Antibody Fv variants against phosphatidylserine decarboxylase

The target was phosphatidylserine decarboxylase, possibly a single domain of it: MTSDLDLAFKEAFSSISELNEAVAPDIMLKFYAYYKQATFGSTFPFDVKLDVRNAFKINAWMQLKNMSAKQAKKEYIKLAMIVLKAKIK

The starting Fv, numbered sequentially along each chain, was: VH: EVQLVQSGAEVKKPGSSVKVSCKASGGTFDIFIISWVRQAPGQGLEWMGGIELLLDSTNYAQKFQGRVTITADESTSTAYMELSSLRSEDTAVYYCARNTPILLFFGIWGQGTLVTVSS VL: NFMLTQPHSVSESPGKTVTISCTRSSGSIGSNYVYWYQQRPGSAPTTVIYRDNNRASGVPDRFSGSIDSSSNSASLTISGLKTEDEADYYCQSVPRRIPINVFGGGTKLTVL

Nothing was measured at the bench; every structure and every effect on binding was a model's prediction.

Round 1. The starting design, as the first lead, received heavy Pro101Ile in CDR-H3, where the proline nestled against target helix residues Ala8, Ile77 and Met81. Predicted engagement of the target waned sharply, and the mutation was dropped. The variant could not be placed reliably on the target. Proline's compact ring may have fitted this hydrophobic patch while also holding the loop in shape.

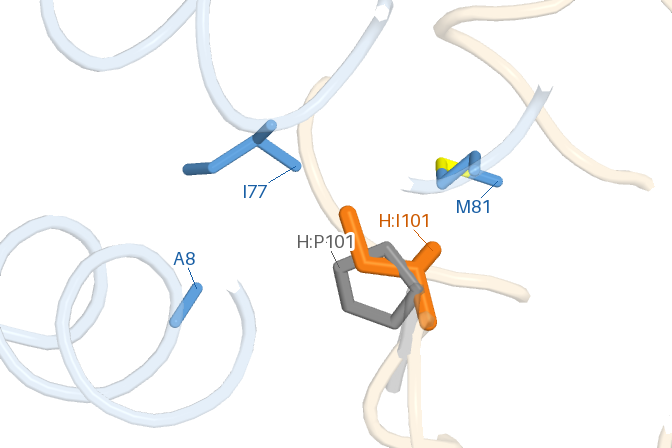
Heavy Pro101Ile beside target Ala8, Ile77 and Met81, with the old side chain gray, the new one orange and target residues blue. Throughout, dashed lines are the polar contacts of just the one model drawn; the text goes by what most predictions agree on, which may be fewer bonds.

Round 2. Light Ser31Asn altered a CDR-L1 residue that only grazed Lys89 at the target's tail. I'd call it neutral for predicted binding, and the current lead stood. The asparagine brushed target Ile88 and Lys89, probably too lightly for an exchange of small polar side chains to matter.

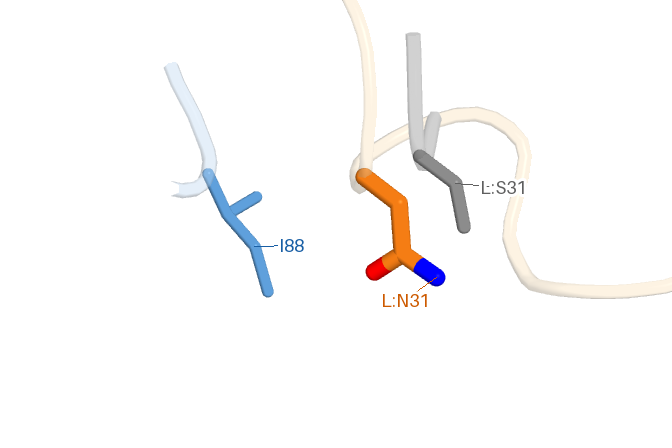
Light Ser31Asn beside target Ile88.

Round 3. Heavy Ile31Met in CDR-H1 came with light Arg96Thr in CDR-L3. The isoleucine had rested on target Leu5 and Lys74, while the arginine lay against target Ile88 and hydrogen-bonded to the Ala86 backbone. Modelled binding strength shrank, and neither was kept. Methionine retained the isoleucine's partners, whereas threonine made no lasting contact. Losing the arginine's reach was a plausible cause, though the two effects could not be separated.

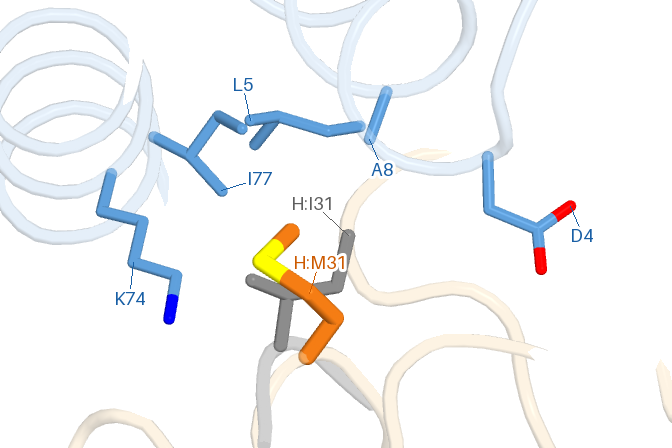
Heavy Ile31Met among target Asp4, Leu5, Ala8, Lys74 and Ile77.

Round 4. Heavy Pro101Tyr put an aromatic side chain where proline met target Ala8, Ile77 and Met81. Computed engagement fell steeply, so proline stayed. No trustworthy arrangement of the complex emerged. Tyrosine was probably too bulky for the site, and it also lacked proline's restraint on the backbone.

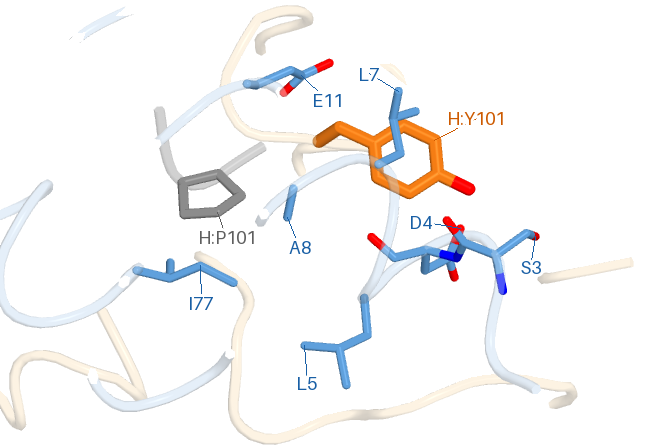
Heavy Pro101Tyr laid onto the earlier design's pose, near target Asp4, Leu7, Ala8, Glu11 and Ile77.

Round 5. Heavy Leu54Asp replaced a CDR-H2 leucine that leaned on target Ile77 and Met81. I'd call it a loser for predicted binding by a wide margin, and it was discarded. The aspartate merely skimmed target Lys78. New contacts elsewhere, including heavy Thr28 with target Asp4, did not compensate. A short, charged side chain was presumably a poor cover for this nonpolar stretch of helix.

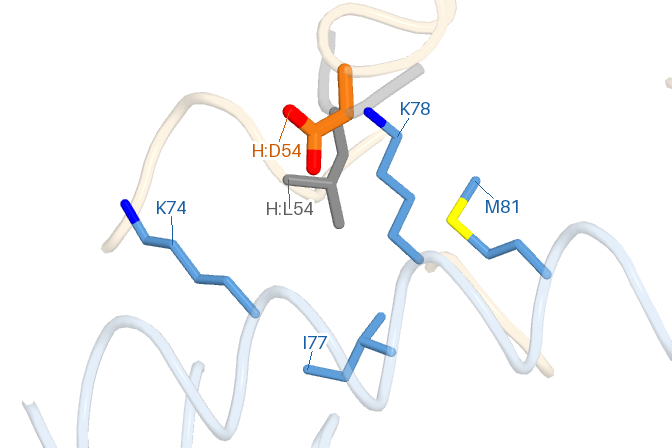
Heavy Leu54Asp with target Lys74, Ile77, Lys78 and Met81.

Round 6. Heavy Phe105Ser in CDR-H3 was paired with light Asn32Asp in CDR-L1. The phenylalanine had no stable target partner, and the asparagine made a backbone hydrogen bond to target Lys89. Expected binding strength persisted at about the same level, and the current lead was retained. Neither new residue held a contact, although heavy Ile102 picked up target Met81. The lost bond may have been dispensable, or offset by other changes.

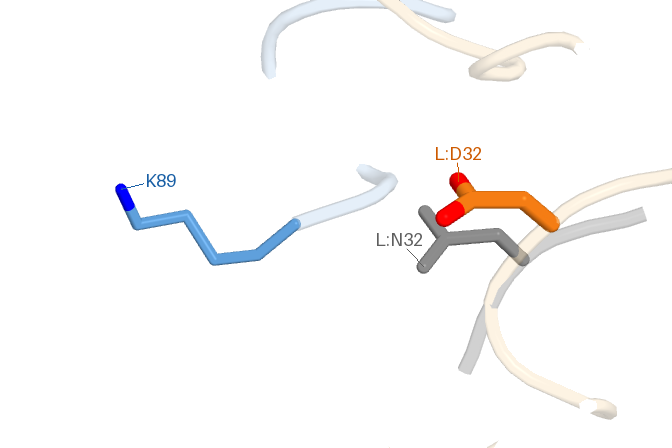
Light Asn32Asp beside target Lys89.

Round 7. Heavy Leu55Trp enlarged a CDR-H2 residue lying across target Lys78, Met81 and Ile82. Modelled engagement waned, and leucine stayed. Tryptophan reached the same residues, but neighboring heavy Leu54 lost touch with target Ile77. The large ring may have nudged the loop out of its fit.

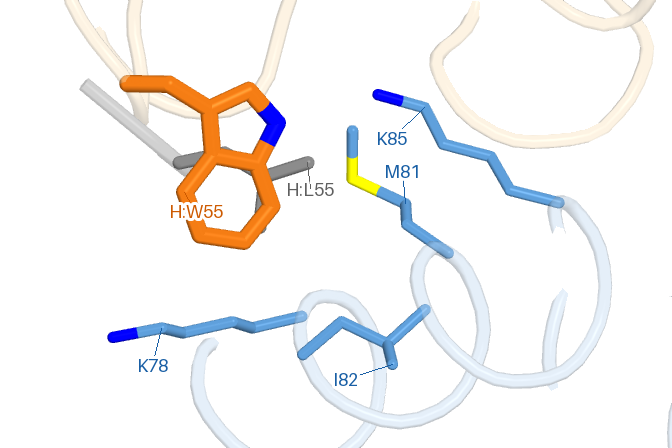
Heavy Leu55Trp with target Lys78, Met81, Ile82 and Lys85.

Round 8. Heavy Ile102Val trimmed a CDR-H3 side chain that touched target Glu11, Ala12, Ala80 and Leu84. I'd call it neutral for computed binding, and it was not adopted. Valine held only Ala12 and Leu84, while light Arg51 gained a salt bridge to target Glu18. Either the smaller branched side chain supplied the packing that mattered, or the new bridge made up the difference.

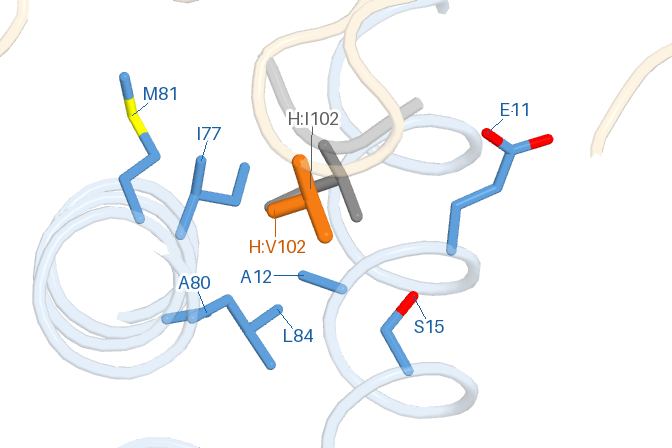
Heavy Ile102Val among target residues including Glu11, Ala12, Ala80 and Leu84.

Round 9. Light Pro99Ser changed a CDR-L3 proline with no regular target contact. Predicted binding strength grew, and this variant became the current lead. Serine only just reached target Lys85, but heavy Ile33 now met target Met81 and light Arg96 settled against target Leu84 and Lys85. Heavy Ile102 let go of target Ala80. The benefit looked indirect, perhaps because removing the ring let the loop seat differently.

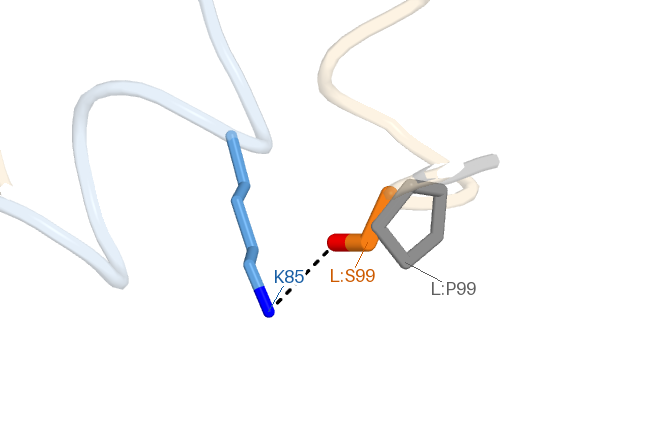
Light Pro99Ser beside target Lys85.

Round 10. Heavy Ile31Val and heavy Ile33Pro were made together in CDR-H1, where Ile31 touched target Leu5 and Lys74 and Ile33 touched target Met81. Predicted engagement intensified, and both joined the current lead. Valine lay against Lys74 and Ile77, while proline scarcely reached Met81. Heavy Thr28 gained a hydrogen bond to target Asp4, and heavy Asp30 and Phe32 closed onto target Lys74 and Ala8, respectively, although heavy Leu55 and light Arg96 lost some packing. The loop seemed to sit more snugly, but neither mutation could be credited alone.

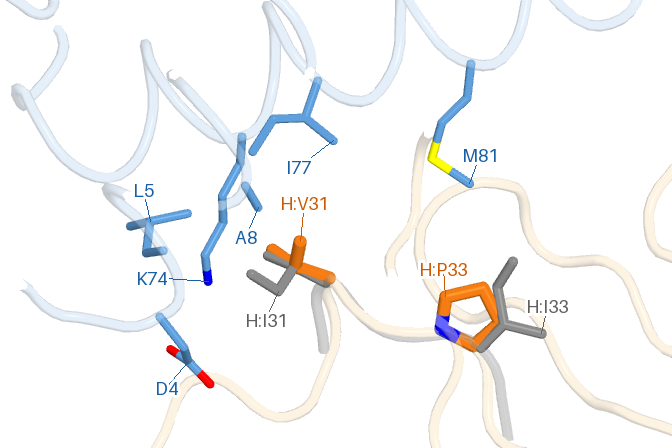
Heavy Ile31Val and Ile33Pro with target Asp4, Leu5, Ala8, Lys74, Ile77 and Met81.

Round 11. Heavy Phe32Asn exchanged the CDR-H1 ring that rested on target Asp4 and Ala8 for a small amide. I'd call it a severe loser for modelled binding, and it was set aside. Asparagine made only glancing contact with Asp4, and heavy Thr28, Asp30 and Val31 all lost interactions. The ring probably both covered the helix surface and braced its own loop.

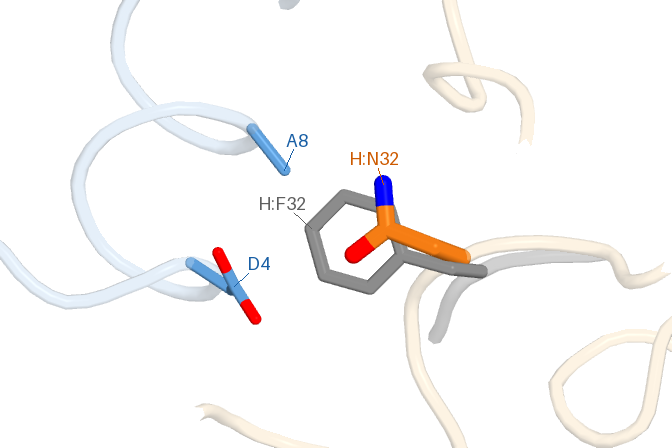
Heavy Phe32Asn beside target Asp4 and Ala8.

Round 12. Heavy Pro101Ile was tried again, now in a lead with altered CDR-H1 and CDR-L3 loops, where proline still met target Ala8, Ile77 and Met81. Computed binding strength shrank greatly, leaving the current lead in place. Isoleucine reached those same partners, but heavy Thr100 lost a hydrogen bond to target Glu11, and heavy Asp30 and Ile102 lost some packing. This suggested that hydrophobic contact alone could not replace proline's shape.

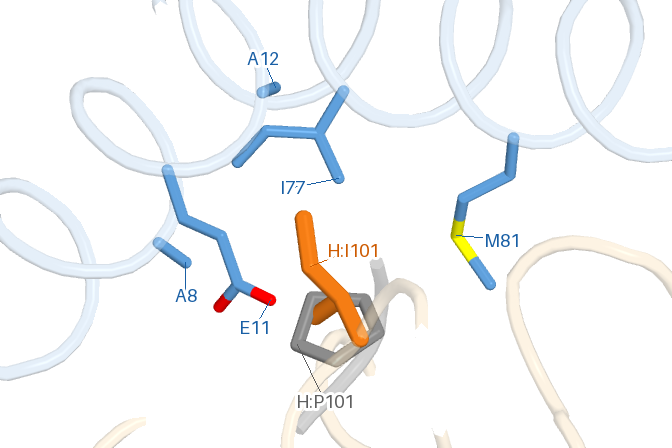
Heavy Pro101Ile with target Ala8, Glu11, Ala12, Ile77 and Met81.

Round 13. Heavy Thr28His replaced a CDR-H1 threonine whose backbone and side chain both hydrogen-bonded to target Asp4. Expected engagement waned, so threonine remained. Histidine lay against target Leu5 and Lys70 instead, and heavy Asp30 lost its packing with target Lys74. A small hydroxyl aimed at a carboxylate was apparently worth more than the ring's new contacts.

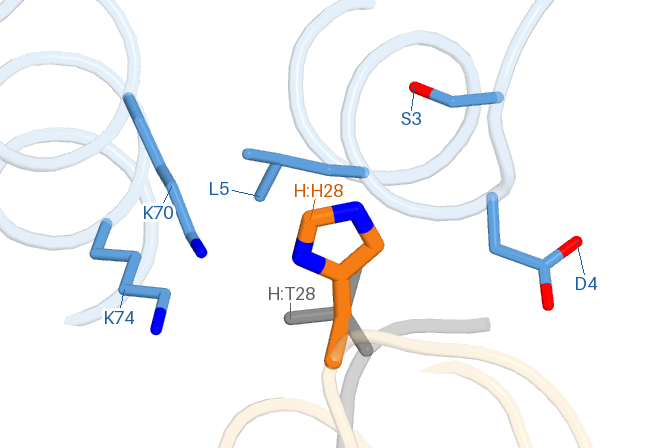
Heavy Thr28His near target Ser3, Asp4, Leu5, Lys70 and Lys74.

Round 14. Heavy Val31Leu lengthened the side chain seated on target Lys74 and Ile77. I'd call it a major loser for predicted binding, and valine was kept. Leucine held Ile77 but traded Lys74 for target Leu5 and Ala8, and the contacts that heavy Thr28, Asp30 and Phe32 had gained in round 10 vanished. Being longer and branching farther from the backbone, leucine may have pushed the loop out of position.

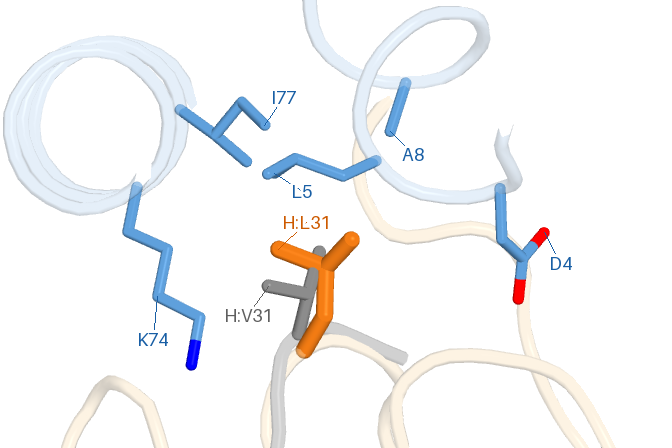
Heavy Val31Leu among target Asp4, Leu5, Ala8, Lys74 and Ile77.

Round 15. Heavy Phe32Asn was combined with light Arg96Gly. The phenylalanine had covered target Asp4 and Ala8, and the arginine by then lay along target Lys87 and Ile88. Modelled binding strength shrank drastically, and the pair was dropped. Asparagine just brushed Asp4, as glycine did Ile88. Heavy Val31 and Pro101 came away from target Ile77, and heavy Thr28 lost a hydrogen bond to Asp4. Given round 11, Phe32Asn could have sufficed, leaving glycine's share unknown.

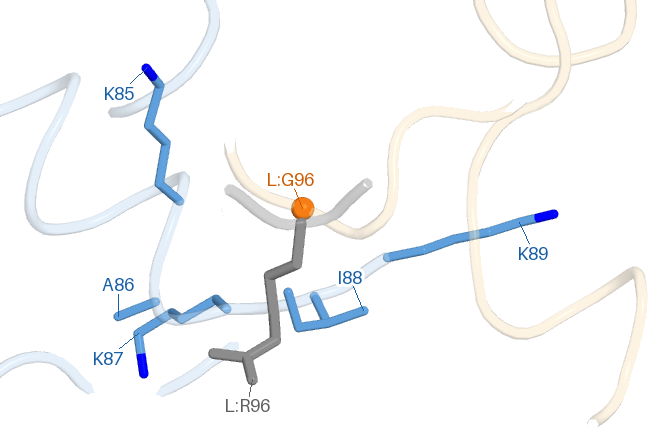
Light Arg96Gly alongside target Lys85 through Lys89.

Round 16. Heavy Pro101Arg came with light Ser31Gln, replacing the proline on target Ala8, Ile77 and Met81 and the serine at the fringe of target Lys89. Predicted engagement waned greatly, and neither was carried forward. The model found no dependable placement for the variant. A long, charged side chain in proline's hydrophobic site was the likelier cause, given earlier rounds, though it was not tested alone.

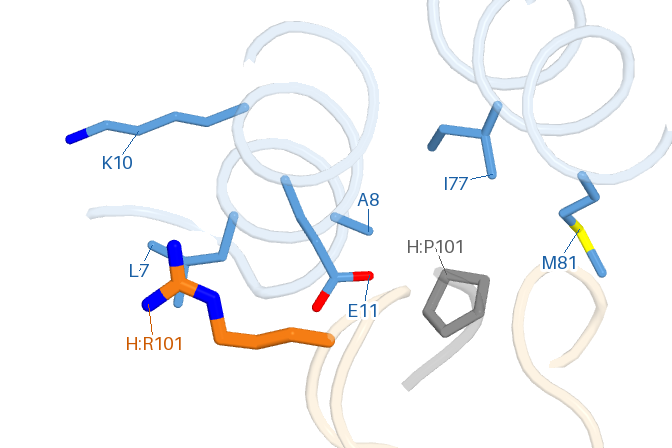
Heavy Pro101Arg laid onto the earlier design's pose, near target Leu7, Ala8, Lys10, Glu11, Ile77 and Met81.

Round 17. Heavy Val31Thr was paired with heavy Arg98Tyr in CDR-H3. The valine had touched target Lys74 and Ile77, and the arginine had formed a salt bridge with target Asp4. I'd call the pair a big loser for computed binding, and the current lead stood. The complex was too uncertain for contacts to be read. Removing the charge pair, putting a hydroxyl beside Ile77, or both could have been responsible.

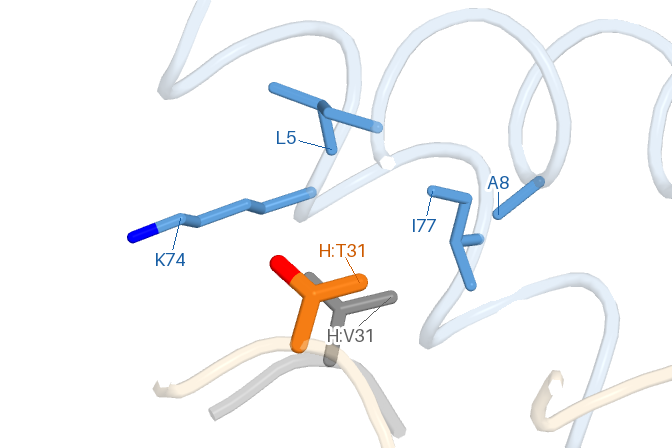
Heavy Val31Thr with target Leu5, Ala8, Lys74 and Ile77.

Round 18. Heavy Asn99Gln added a methylene to a CDR-H3 residue with no consistent target contact. Predicted binding strength grew, and the variant became the current lead. Glutamine had no steady partner either. Light Gly30 gained a backbone hydrogen bond to target Lys89, and light Ser99 a hydrogen bond to target Lys85. Meanwhile, heavy Thr100 and Ile102 lost hydrogen bonds to target Glu11, and Ile102 left target Met81. These mixed shifts did not clearly explain the gain.

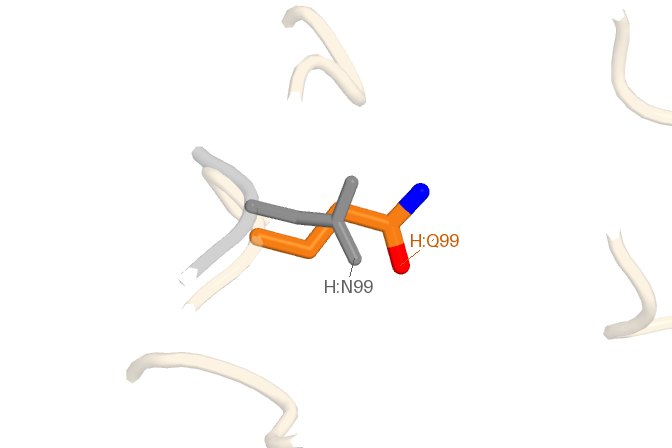
Heavy Asn99Gln, with no target residue close enough to be drawn.

The round 18 variant was the best overall, with a confidently modelled interface and far better predicted binding than the start. It carried light Pro99Ser and heavy Ile31Val, Ile33Pro and Asn99Gln.

Its sequence was: VH: EVQLVQSGAEVKKPGSSVKVSCKASGGTFDVFPISWVRQAPGQGLEWMGGIELLLDSTNYAQKFQGRVTITADESTSTAYMELSSLRSEDTAVYYCARQTPILLFFGIWGQGTLVTVSS VL: NFMLTQPHSVSESPGKTVTISCTRSSGSIGSNYVYWYQQRPGSAPTTVIYRDNNRASGVPDRFSGSIDSSSNSASLTISGLKTEDEADYYCQSVPRRISINVFGGGTKLTVL

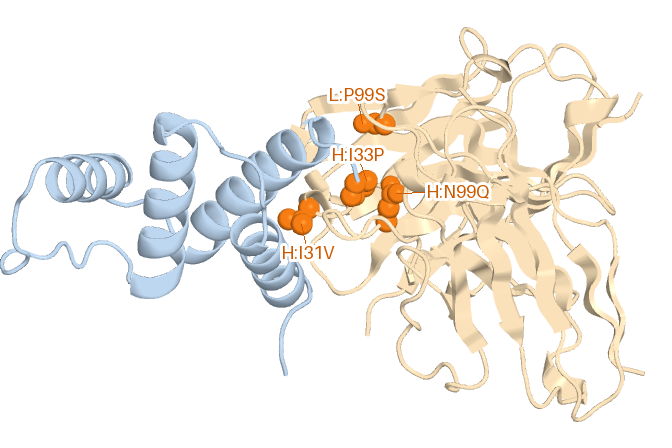
The whole final complex, with the target pale blue, the binder pale orange and side chains that differ from the start as orange spheres.

The predictions favored a closely fitted, hydrophobic heavy-chain surface over target Ala8, Ile77 and Met81. That meant proline at heavy 101, a compact valine at heavy 31, the phenylalanine ring at heavy 32, and leucines at heavy 54 and 55 along the neighboring helix surface. Either isoleucine or valine served at heavy 102, against target Ala12 and Leu84.

Polar contacts ringed this core. Threonine was preferred to histidine at heavy 28, where it hydrogen-bonded to target Asp4. Heavy Arg98, Asp30 and Glu52 formed salt bridges with target Asp4, Lys74 and Lys85, respectively, as light Asp52 did with target Lys89, and light Arg96 rested on target Ile88, though none of these charged residues was mutated alone. The predictions also favored serine at light 99, glutamine at heavy 99 and, together with heavy Val31, proline at heavy 33, perhaps for how they set the loops. Modest changes at light 31, or at light 32 together with heavy 105, made little difference.

The predictions argued against replacing heavy Pro101, putting a negative charge at heavy 54, trading the ring at heavy 32 for a small polar group, or adding bulk at heavy 28, 31 or 55. Larger side chains often still touched the target, but their neighbors lost contacts and modelled binding weakened.